Design review of a minibinder against a RelE/ParE family toxin

The site on this Clostridiaceae type II toxin-antitoxin system toxin is largely helical and mixes exposed aromatic and aliphatic side chains with acids and bases. A binder has to cover the nonpolar surface without stranding polar groups away from water. Structures and outcomes here are all computer predictions, with no experiment behind them.

Target sequence: MQVPTYKTGGGKDIIREFLDRLDVAESTEGYFILAELKKRGMDFLDSANTRHIENKLREIKFRRHNRIFYVLFDEENIYLLHACKKQKGKAEQQDLDKARKRARMIGRS

Starting binder, 94 residues: QKFTKKELRKIKRIAHELLVEILFEEGTRDLYTLDDFAQIIKLVIKEVKKRGNPSNLRKLIKKLLKKFVKSFKKKKKKQKKKKKKKKKKKKKKK

Predicted complex (target, then binder):
């Protein structure tokens, strides 16, 4: 499975930028999530700690506090939109809004 | 040796990407825990810092990863035996 990640206008990989800022233990788990997605696809997703949010928008959770938001178009087509630490209230809504906006941009730009 | 935060993140990213490649090519992913991977990454970062500004950073990291993966492979097989023994002991106490 190909695992595209959202990139800024300058080409910055937002998912990997988030992972690189974590401590080694957390970033290592994050990088192996990316690798398991690429290698195993749906077999990995079916066993991963995931949650449906709305429409095709979902999240992968790891290390209690880390979230990777993604859309799953079908069994072979995924797109990673945003990564963050879990927050509450307004900050949580800002992370969700970023994921929603990016989902719309890649769906039917 | 002194690296900027940006340089350390580059080392870390290269190390993670290459570790994944090595383990998946060998088919040995299942022998390791995430803690084993984290320890290997930490050892690589430490060694790169110790050597300073290498002429070929990617080549150095790959060489170090292969060395440490081999070392941990032997240790990991030993840990797997201990886990199996502990599981049997827990079952018998039930």
């Amino acid at each position: 499975m190909q695992v595209p990640t959202y990139k800024t206008g300058g080409g910055k990989d937002i998912i990997r930028e988030f992972l690189d800022r974590l401590d080694v233990a957390e970033s290592t788990e994050g990088y192996f999530i990316l690798a398991e997605l690429k290698k195993r696809g749906m077999d990995f997703l079916d066993s991963a700690n995931t949650r449906h949010i709305e429409n095709k928008l979902r999240e992968i959770k790891f290390r209690r506090h880390n979230r990777i938001f993604y859309v799953l178009f079908d069994e072979e087509n995924i797109y990673l939109l945003h990564a963050c630490k879990k927050q509450k209230g307004k900050a949580e809504q800002q992370d969700l809004d970023k994921a929603r906006k990016r989902a719309r941009m890649i769906g039917r730009s | 040796q002194k690296f900027t935060k940006k340089e350390l993140r580059k080392i870390k990213r290269i190390a993670h990407e290459l570790l994944v490649e090595i383990l998946f090519e060998e088919g040995t992913r299942d022998l390791y825990t995430l803690d084993d991977f984290a320890q290997i990454i930490k050892l690589v970062i430490k060694e790169v810092k110790k050597r300073g500004n290498p002429s070929n950073l990617r080549k150095l990291i790959k060489k170090l990863l292969k060395k440490f993966v081999k070392s941990f492979k032997k240790k990991k097989k030993k840990q797997k035996k201990k886990k199996k023994k502990k599981k049997k002991k827990k079952k018998k106490k039930k």

The binder meets the site with its first two helices and the loop between them. Each trial mutates the working design, the best binder so far, and is compared with it. Mutations are always in the binder, and three-letter residue names belong to the target unless marked as the binder's.

Trial 1 changes glutamate 17 to aspartate and phenylalanine 24 to valine in the first helix. The glutamate pairs with Arg16, and the ring rests on Phe32, Ala35 and Lys39. The model suggests that affinity falls sharply. Aspartate keeps the salt bridge, but valine makes no lasting contact, probably because it is too short.

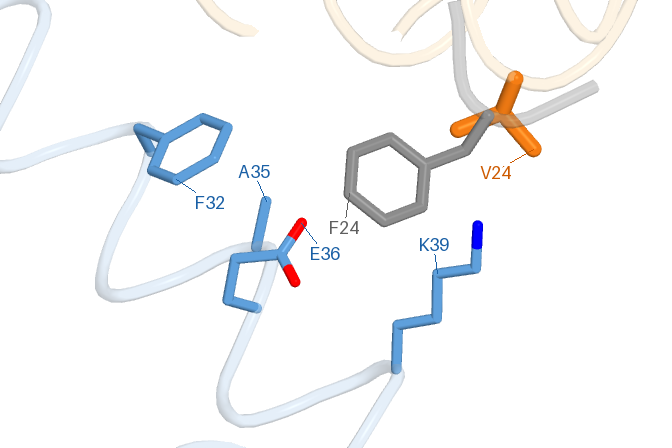
Phenylalanine 24 to valine near Phe32, Ala35 and Lys39, with the old side chain gray, the new one orange and target residues blue. Dashes in these pictures mark polar contacts in a single prediction; the text counts only contacts that most of the models share.

Trial 2 changes lysine 12 to isoleucine and leucine 34 to alanine. The lysine hydrogen-bonds to the backbone of Asp20 and Leu22, while the leucine, in the second helix, lies against Glu29 and Phe32. With these mutations, the predicted interaction is severely undermined. The model cannot place the binder reliably; losing either the hydrogen-bond donor or the nonpolar bulk could be responsible.

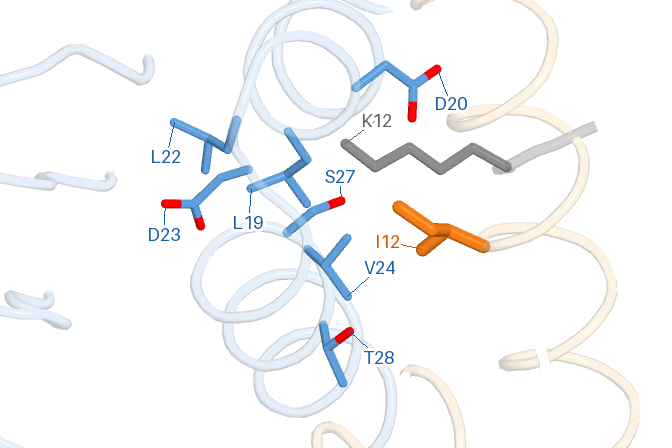
Lysine 12 to isoleucine near Asp20, Leu22 and Ser27.

Trial 3 changes histidine 16 to leucine, phenylalanine 37 to isoleucine and alanine 38 to tyrosine. The histidine contacts Ser27, Thr28 and Tyr31, hydrogen-bonding to Thr28; the phenylalanine meets Phe32; the alanine grazes Val24, Ala25 and Thr28. Against the working design, this is predicted to be a far poorer binder. Leucine retains Thr28 and Tyr31, isoleucine retains Phe32, and tyrosine reaches Val24. The added bulk at 38 may shift the binder, since binder Arg13 loses its salt bridge to Glu17.

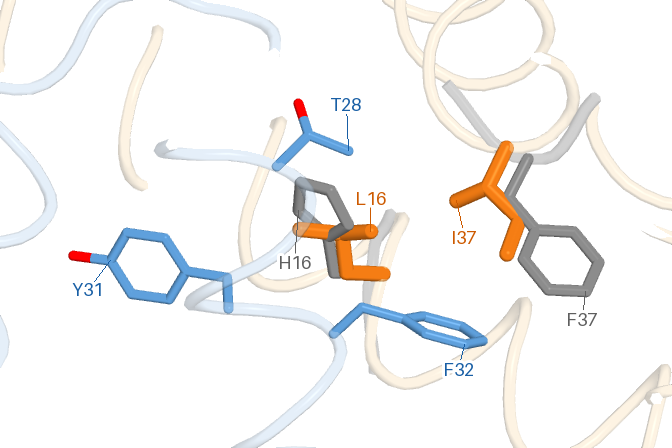
Histidine 16 to leucine and phenylalanine 37 to isoleucine near Thr28, Tyr31 and Phe32, with the old binder overlaid on the new pose.

Trial 4 changes histidine 16 to phenylalanine, leucine 23 to phenylalanine and phenylalanine 37 to tyrosine. The histidine sits on Ser27, Thr28 and Tyr31, and the other two touch Phe32. Predicted affinity worsens. The ring at 16 reaches Phe32 but gives up the hydrogen bond, position 23 loses steady contact, and tyrosine moves to Thr28. The larger side chains may fit poorly together around Phe32.

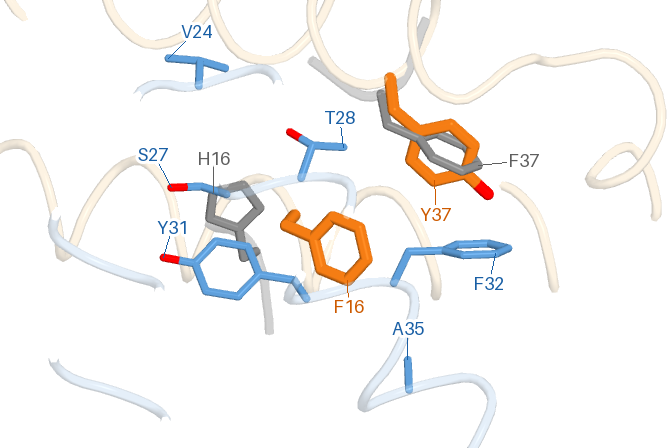
Histidine 16 to phenylalanine and phenylalanine 37 to tyrosine near Thr28, Tyr31 and Phe32.

Trial 5 changes arginine 13 to asparagine, leucine 19 to tyrosine and valine 20 to tyrosine. The arginine forms salt bridges with Glu17 and Asp20. Both aliphatic residues touch Phe32, and the valine also meets Ala35. The model suggests much lower affinity. No dependable pose emerges. Removing the arginine's charge is a plausible cause, though the tyrosines cannot be judged separately.

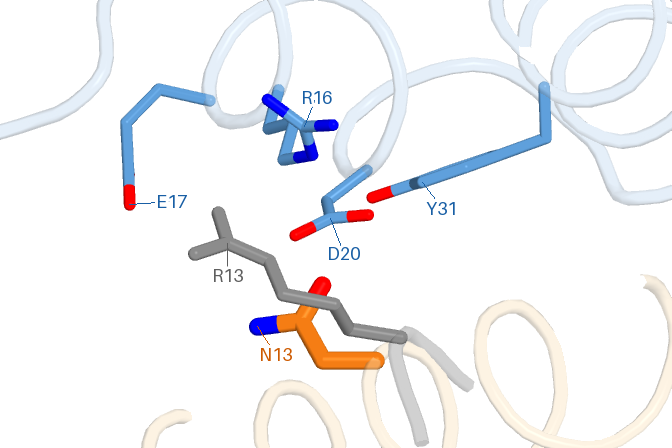
Arginine 13 to asparagine near Arg16, Glu17 and Asp20, with the variant overlaid on the earlier pose.

Trial 6 changes arginine 9 to methionine, phenylalanine 24 to tyrosine and isoleucine 45 to alanine. These touch, respectively, Asp20 and Arg21; Phe32, Ala35 and Lys39; and, faintly, Val24. The modelled interaction is badly weakened. Methionine keeps only Asp20, alanine touches nothing steadily, and tyrosine trades Phe32 for a hydrogen bond to Glu36. That bond apparently cannot offset the combined losses.

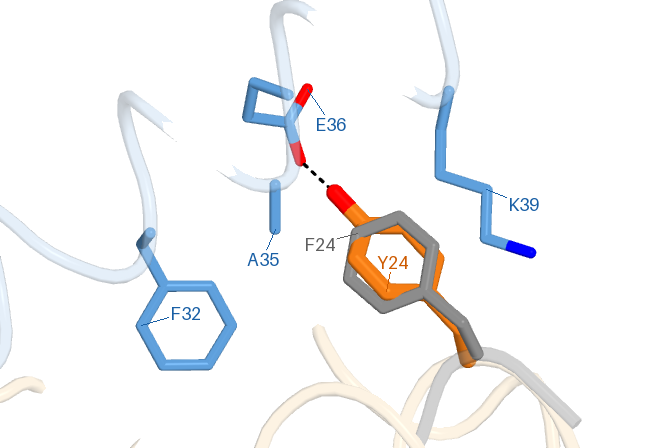
Phenylalanine 24 to tyrosine near Phe32, Ala35, Glu36 and Lys39.

Trial 7 changes lysine 12 to glutamate, phenylalanine 37 to leucine and alanine 38 to methionine. The lysine bonds to the Asp20 and Leu22 backbone, the ring contacts Phe32, and the alanine skims Val24, Ala25 and Thr28. The result is expected to bind far less well than the working design. Its placement is uncertain. Glutamate cannot donate the lysine's hydrogen bonds and may repel Asp20.

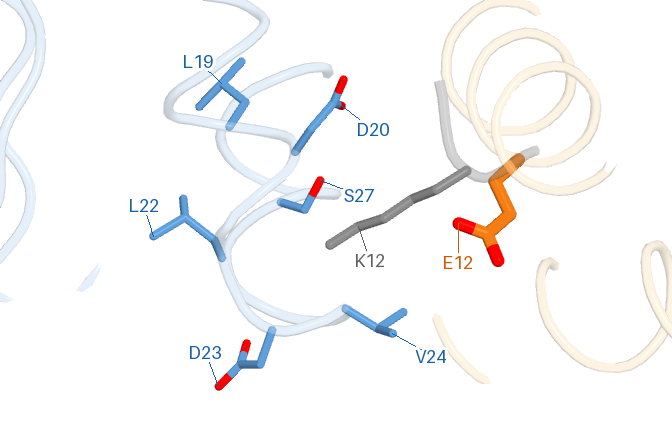
Lysine 12 to glutamate near Asp20, Leu22 and Asp23.

Trial 8 changes leucine 23 to glutamate, leucine 34 to methionine and isoleucine 41 to methionine. Both leucines touch Phe32, the second also meets Glu29, and the isoleucine covers Val24. Computed affinity drops steeply. Positions 23 and 34 keep their partners, while 41 now only brushes Val24 and Thr28. A charge against Phe32 and looser cover of Val24 may both be costly.

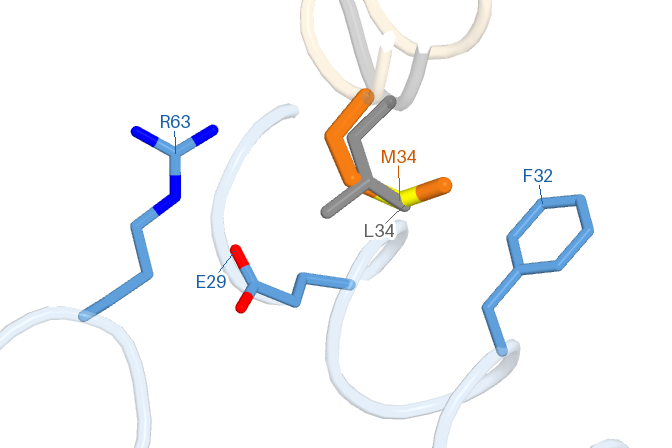
Leucine 34 to methionine near Glu29 and Phe32.

Trial 9 changes histidine 16 to asparagine, phenylalanine 24 to methionine and loop arginine 29 to leucine. The histidine bonds to Thr28, the ring spans Phe32, Ala35 and Lys39, and the arginine touches Phe32 and pairs with Glu36. The model suggests lower affinity. Asparagine preserves the hydrogen bond, but methionine holds only Lys39 and the Glu36 salt bridge disappears, with nothing new to compensate.

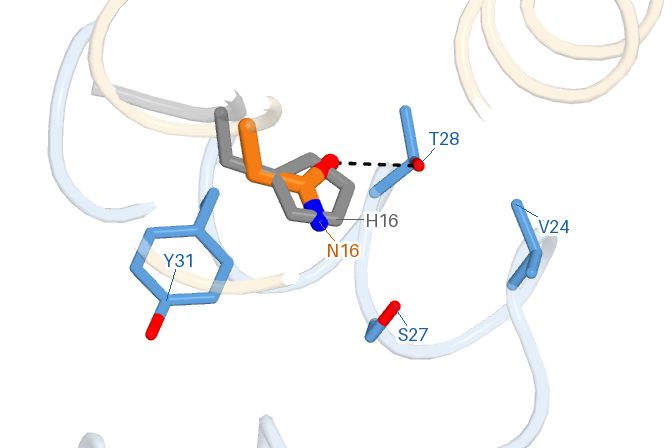
Histidine 16 to asparagine near Ser27, Thr28 and Tyr31.

Trial 10 changes valine 20 to isoleucine and lysine 93 to asparagine. The valine rests on Phe32 and Ala35; the lysine, in the tail, has no stable partner. With this pair, the predicted interaction is reinforced, and both mutations enter the working design. Isoleucine adds Tyr31 to the valine's contacts, while position 93 stays unengaged. Fuller nonpolar packing is the likelier explanation, although neither mutation is tested alone.

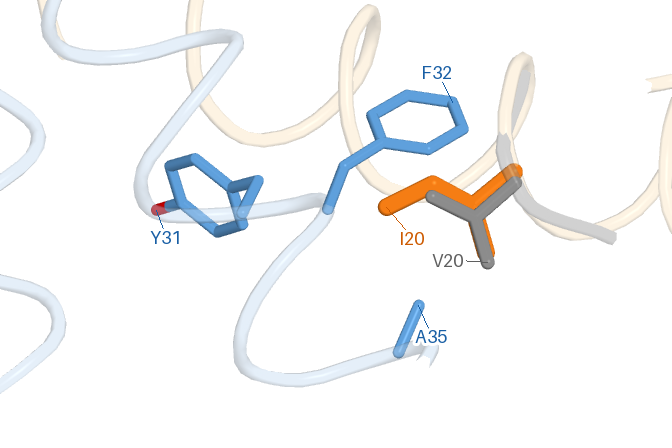
Valine 20 to isoleucine near Tyr31, Phe32 and Ala35.

Trial 11 changes arginine 13 to tyrosine, phenylalanine 24 to leucine and arginine 29 to lysine. Arginine at 13 pairs with Glu17 and Asp20, the ring now touches Ala35 and Lys39, and arginine at 29 pairs with Glu36. Against the working design, binding is predicted to be far poorer. As in trial 5, no trustworthy pose is found, which again suggests a need for positive charge at 13.

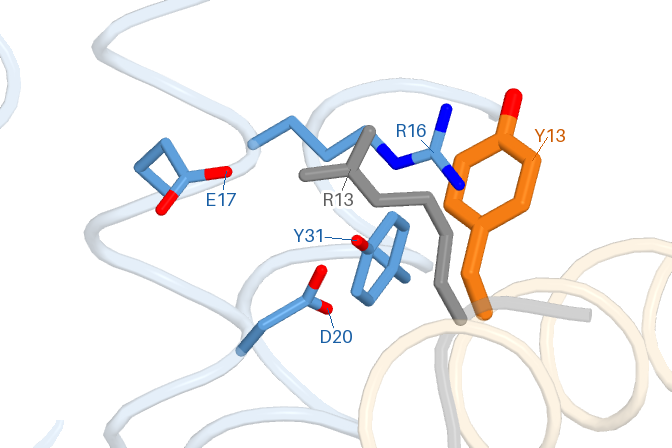
Arginine 13 to tyrosine near Arg16, Glu17, Asp20 and Tyr31.

Trial 12 changes arginine 9 to phenylalanine, isoleucine 20 to leucine and phenylalanine 24 to leucine. The arginine lies along Asp20 and Arg21, the isoleucine on Tyr31, Phe32 and Ala35, and the ring on Ala35 and Lys39. Predicted affinity worsens greatly. Position 9 keeps its neighbors, but 20 loses Phe32 and 24 loses Ala35. Shape seems to matter as well as hydrophobicity.

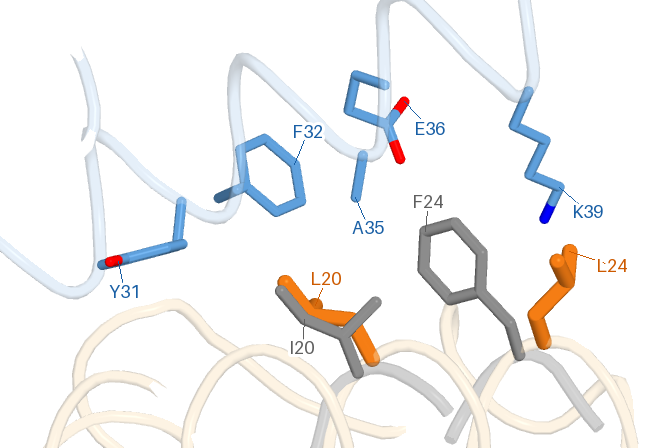
Isoleucine 20 to leucine and phenylalanine 24 to leucine near Tyr31, Phe32, Ala35 and Lys39.

Trial 13 changes lysine 12 to glutamate, leucine 19 to phenylalanine and leucine 34 to isoleucine. The lysine bonds to the Asp20 and Leu22 backbone, the first leucine grazes Phe32, and the second contacts Glu29 and Phe32. The model suggests a large loss of affinity. The pose is again unresolved, as in both earlier trials that remove this lysine, pointing to a role in anchoring the helix.

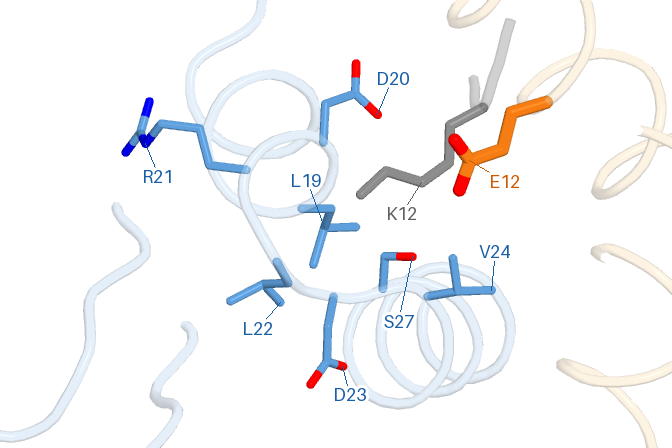
Lysine 12 to glutamate near Asp20, Leu22 and Ser27.

Trial 14 changes lysine 83 to alanine in the third helix and lysine 94 to glutamine at the chain's end. Neither lysine contacts the target consistently. The predicted interaction is essentially undisturbed, and the working design stays as it is. The replacements are equally unengaged, which probably explains the indifference.

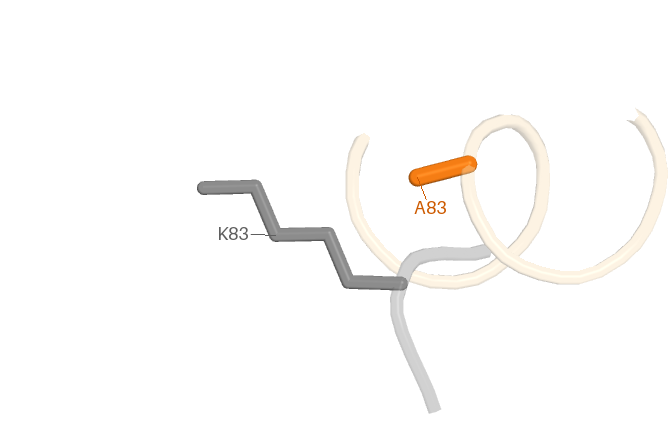
Lysine 83 to alanine, with the old binder overlaid on the new pose and no target residue near enough to draw.

Trial 15 changes glutamate 17 to methionine, phenylalanine 24 to leucine and leucine 34 to alanine. The glutamate now barely reaches Arg16, the ring meets Ala35 and Lys39, and the leucine covers Glu29 and Phe32. This is predicted to be a much poorer binder than the working design. It has no convincing pose. As in trial 2, alanine at 34 may leave Phe32 underpacked.

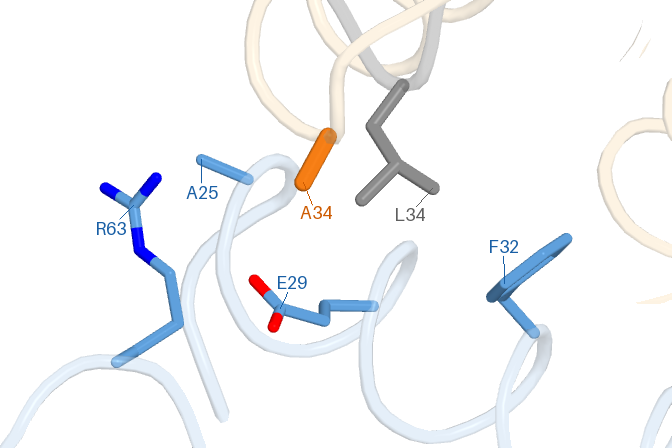
Leucine 34 to alanine near Ala25, Glu29 and Phe32.

Trial 16 changes histidine 16 to leucine, isoleucine 20 to tyrosine and phenylalanine 24 to aspartate. The histidine contacts Ser27, Thr28 and Tyr31 and hydrogen-bonds to Thr28. The isoleucine covers Tyr31, Phe32 and Ala35, and the ring meets Ala35 and Lys39. Predicted affinity improves, and all three are carried forward. Leucine and tyrosine preserve the packing, tyrosine bonds to the Thr28 backbone, and aspartate forms a salt bridge with Lys39. Binder Lys12 also gains a hydrogen bond to Ser27. The tyrosine may take over the histidine's polar role, but no single mutation earns the credit: the same leucine and tyrosine appear separately in losing trials 3 and 5.

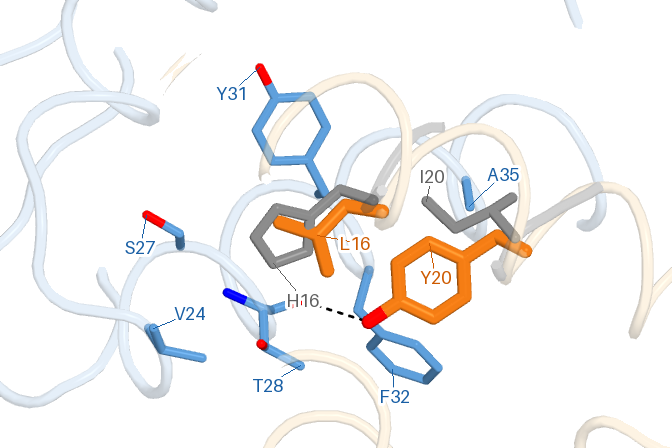
Histidine 16 to leucine and isoleucine 20 to tyrosine near Ser27, Thr28, Tyr31, Phe32 and Ala35.

Trial 17 changes tyrosine 20 to glutamate and leucine 34 to methionine. The tyrosine bonds to the Thr28 backbone and covers Tyr31, Phe32 and Ala35; the leucine touches Glu29 and Phe32. The model suggests far lower affinity. Methionine keeps its partners and adds Thr28. Glutamate retains Ala35 and pairs with Lys39, likely a poor exchange for both aromatic contacts and the hydrogen bond.

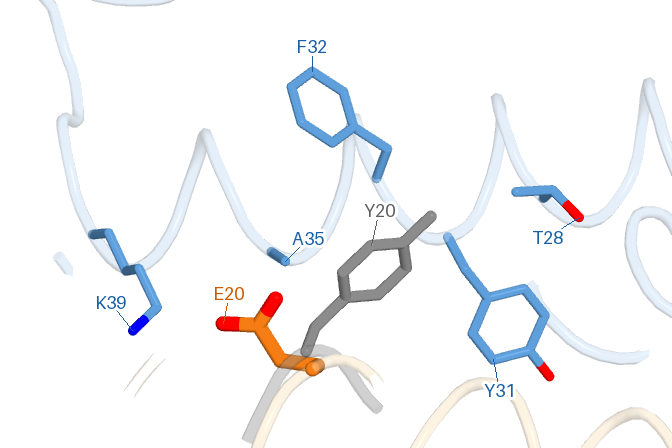
Tyrosine 20 to glutamate near Thr28, Tyr31, Phe32, Ala35 and Lys39.

Trial 18 changes arginine 9 to methionine, leucine 16 to alanine and leucine 34 to isoleucine. The arginine lies on Asp20 and the like-charged Arg21, leucine at 16 on Ser27, Thr28 and Tyr31, and leucine at 34 on Glu29 and Phe32. The modelled interaction is undermined. Alanine loses Ser27, isoleucine loses Phe32, and binder Arg13 parts from Glu17. These losses apparently outweigh any relief of repulsion at Arg21.

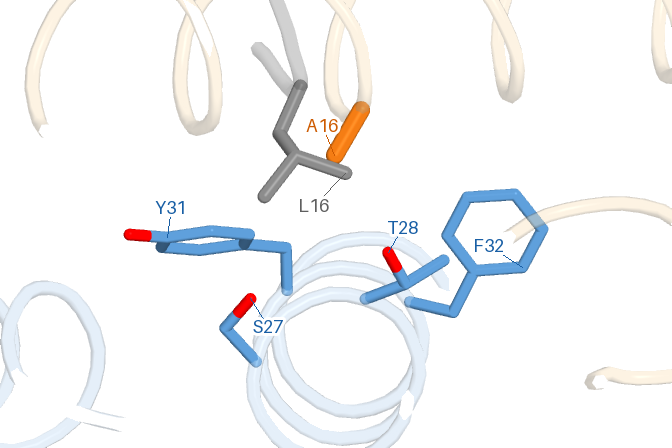
Leucine 16 to alanine near Ser27, Thr28 and Tyr31.

Trial 19 changes glutamate 17 to valine and leucine 34 to glutamine. The glutamate pairs with Arg16 and touches Tyr31, and the leucine contacts Glu29 and Phe32. Against the working design, predicted binding is far poorer. Valine finds no steady partner and glutamine merely brushes Glu29. Binder Arg13 loses its Glu17 salt bridge and sits close to Arg16, so the missing acid may have been balancing those two positive charges.

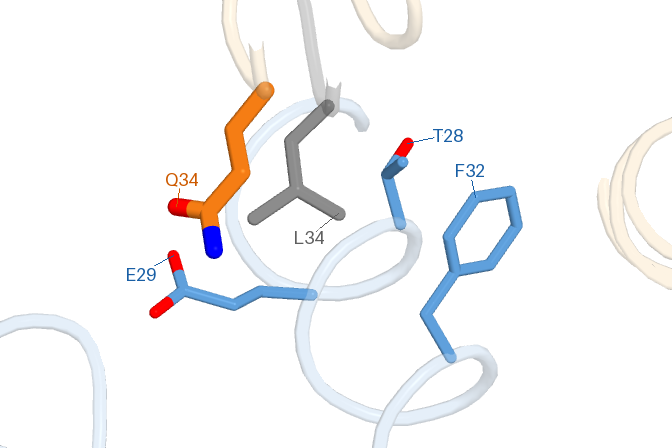
Leucine 34 to glutamine near Thr28, Glu29 and Phe32.

The best design overall comes from trial 16 and carries binder residues Leu16, Tyr20, Asp24 and Asn93. It is predicted to bind far better than the start, with a confidently modelled interface.

Final sequence: QKFTKKELRKIKRIALELLYEILDEEGTRDLYTLDDFAQIIKLVIKEVKKRGNPSNLRKLIKKLLKKFVKSFKKKKKKQKKKKKKKKKKKKKNK

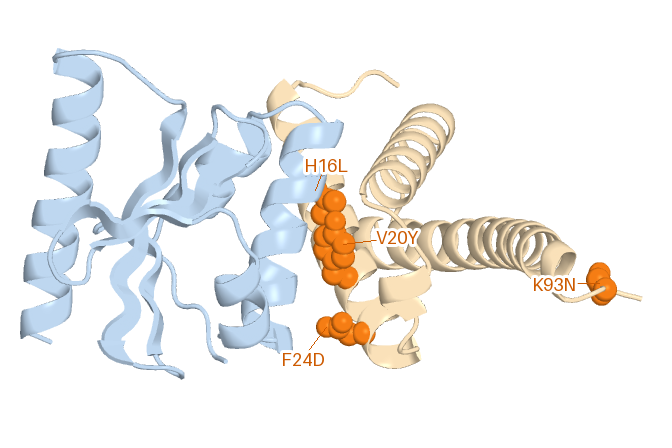
The final complex, with the target pale blue, the binder pale orange and side chains that differ from the start as orange spheres.

The predictions favor a nonpolar center bordered by matched charges, though grouped mutations make each preference an inference. At the center, binder Tyr20 covers Tyr31, Phe32 and Ala35 and bonds to the Thr28 backbone, with binder Leu16 beside it. Binder Leu34 and Phe37 add cover on Phe32, and binder Ile41 on Val24. Around the border, the model favors lysine at 12 for the Asp20 and Leu22 backbone, arginine at 13 for Glu17 and Asp20, an acid at 17 for Arg16, and arginine at 29 for Glu36. Aspartate at 24 suits Lys39, at least alongside the leucine and tyrosine.

The predictions argue against removing the positive charge at 12 or 13, putting an acid at 20 or 23, enlarging the alanine at 38, or replacing the leucine at 34, even conservatively. Mutations near the binder's far end show no clear effect of their own.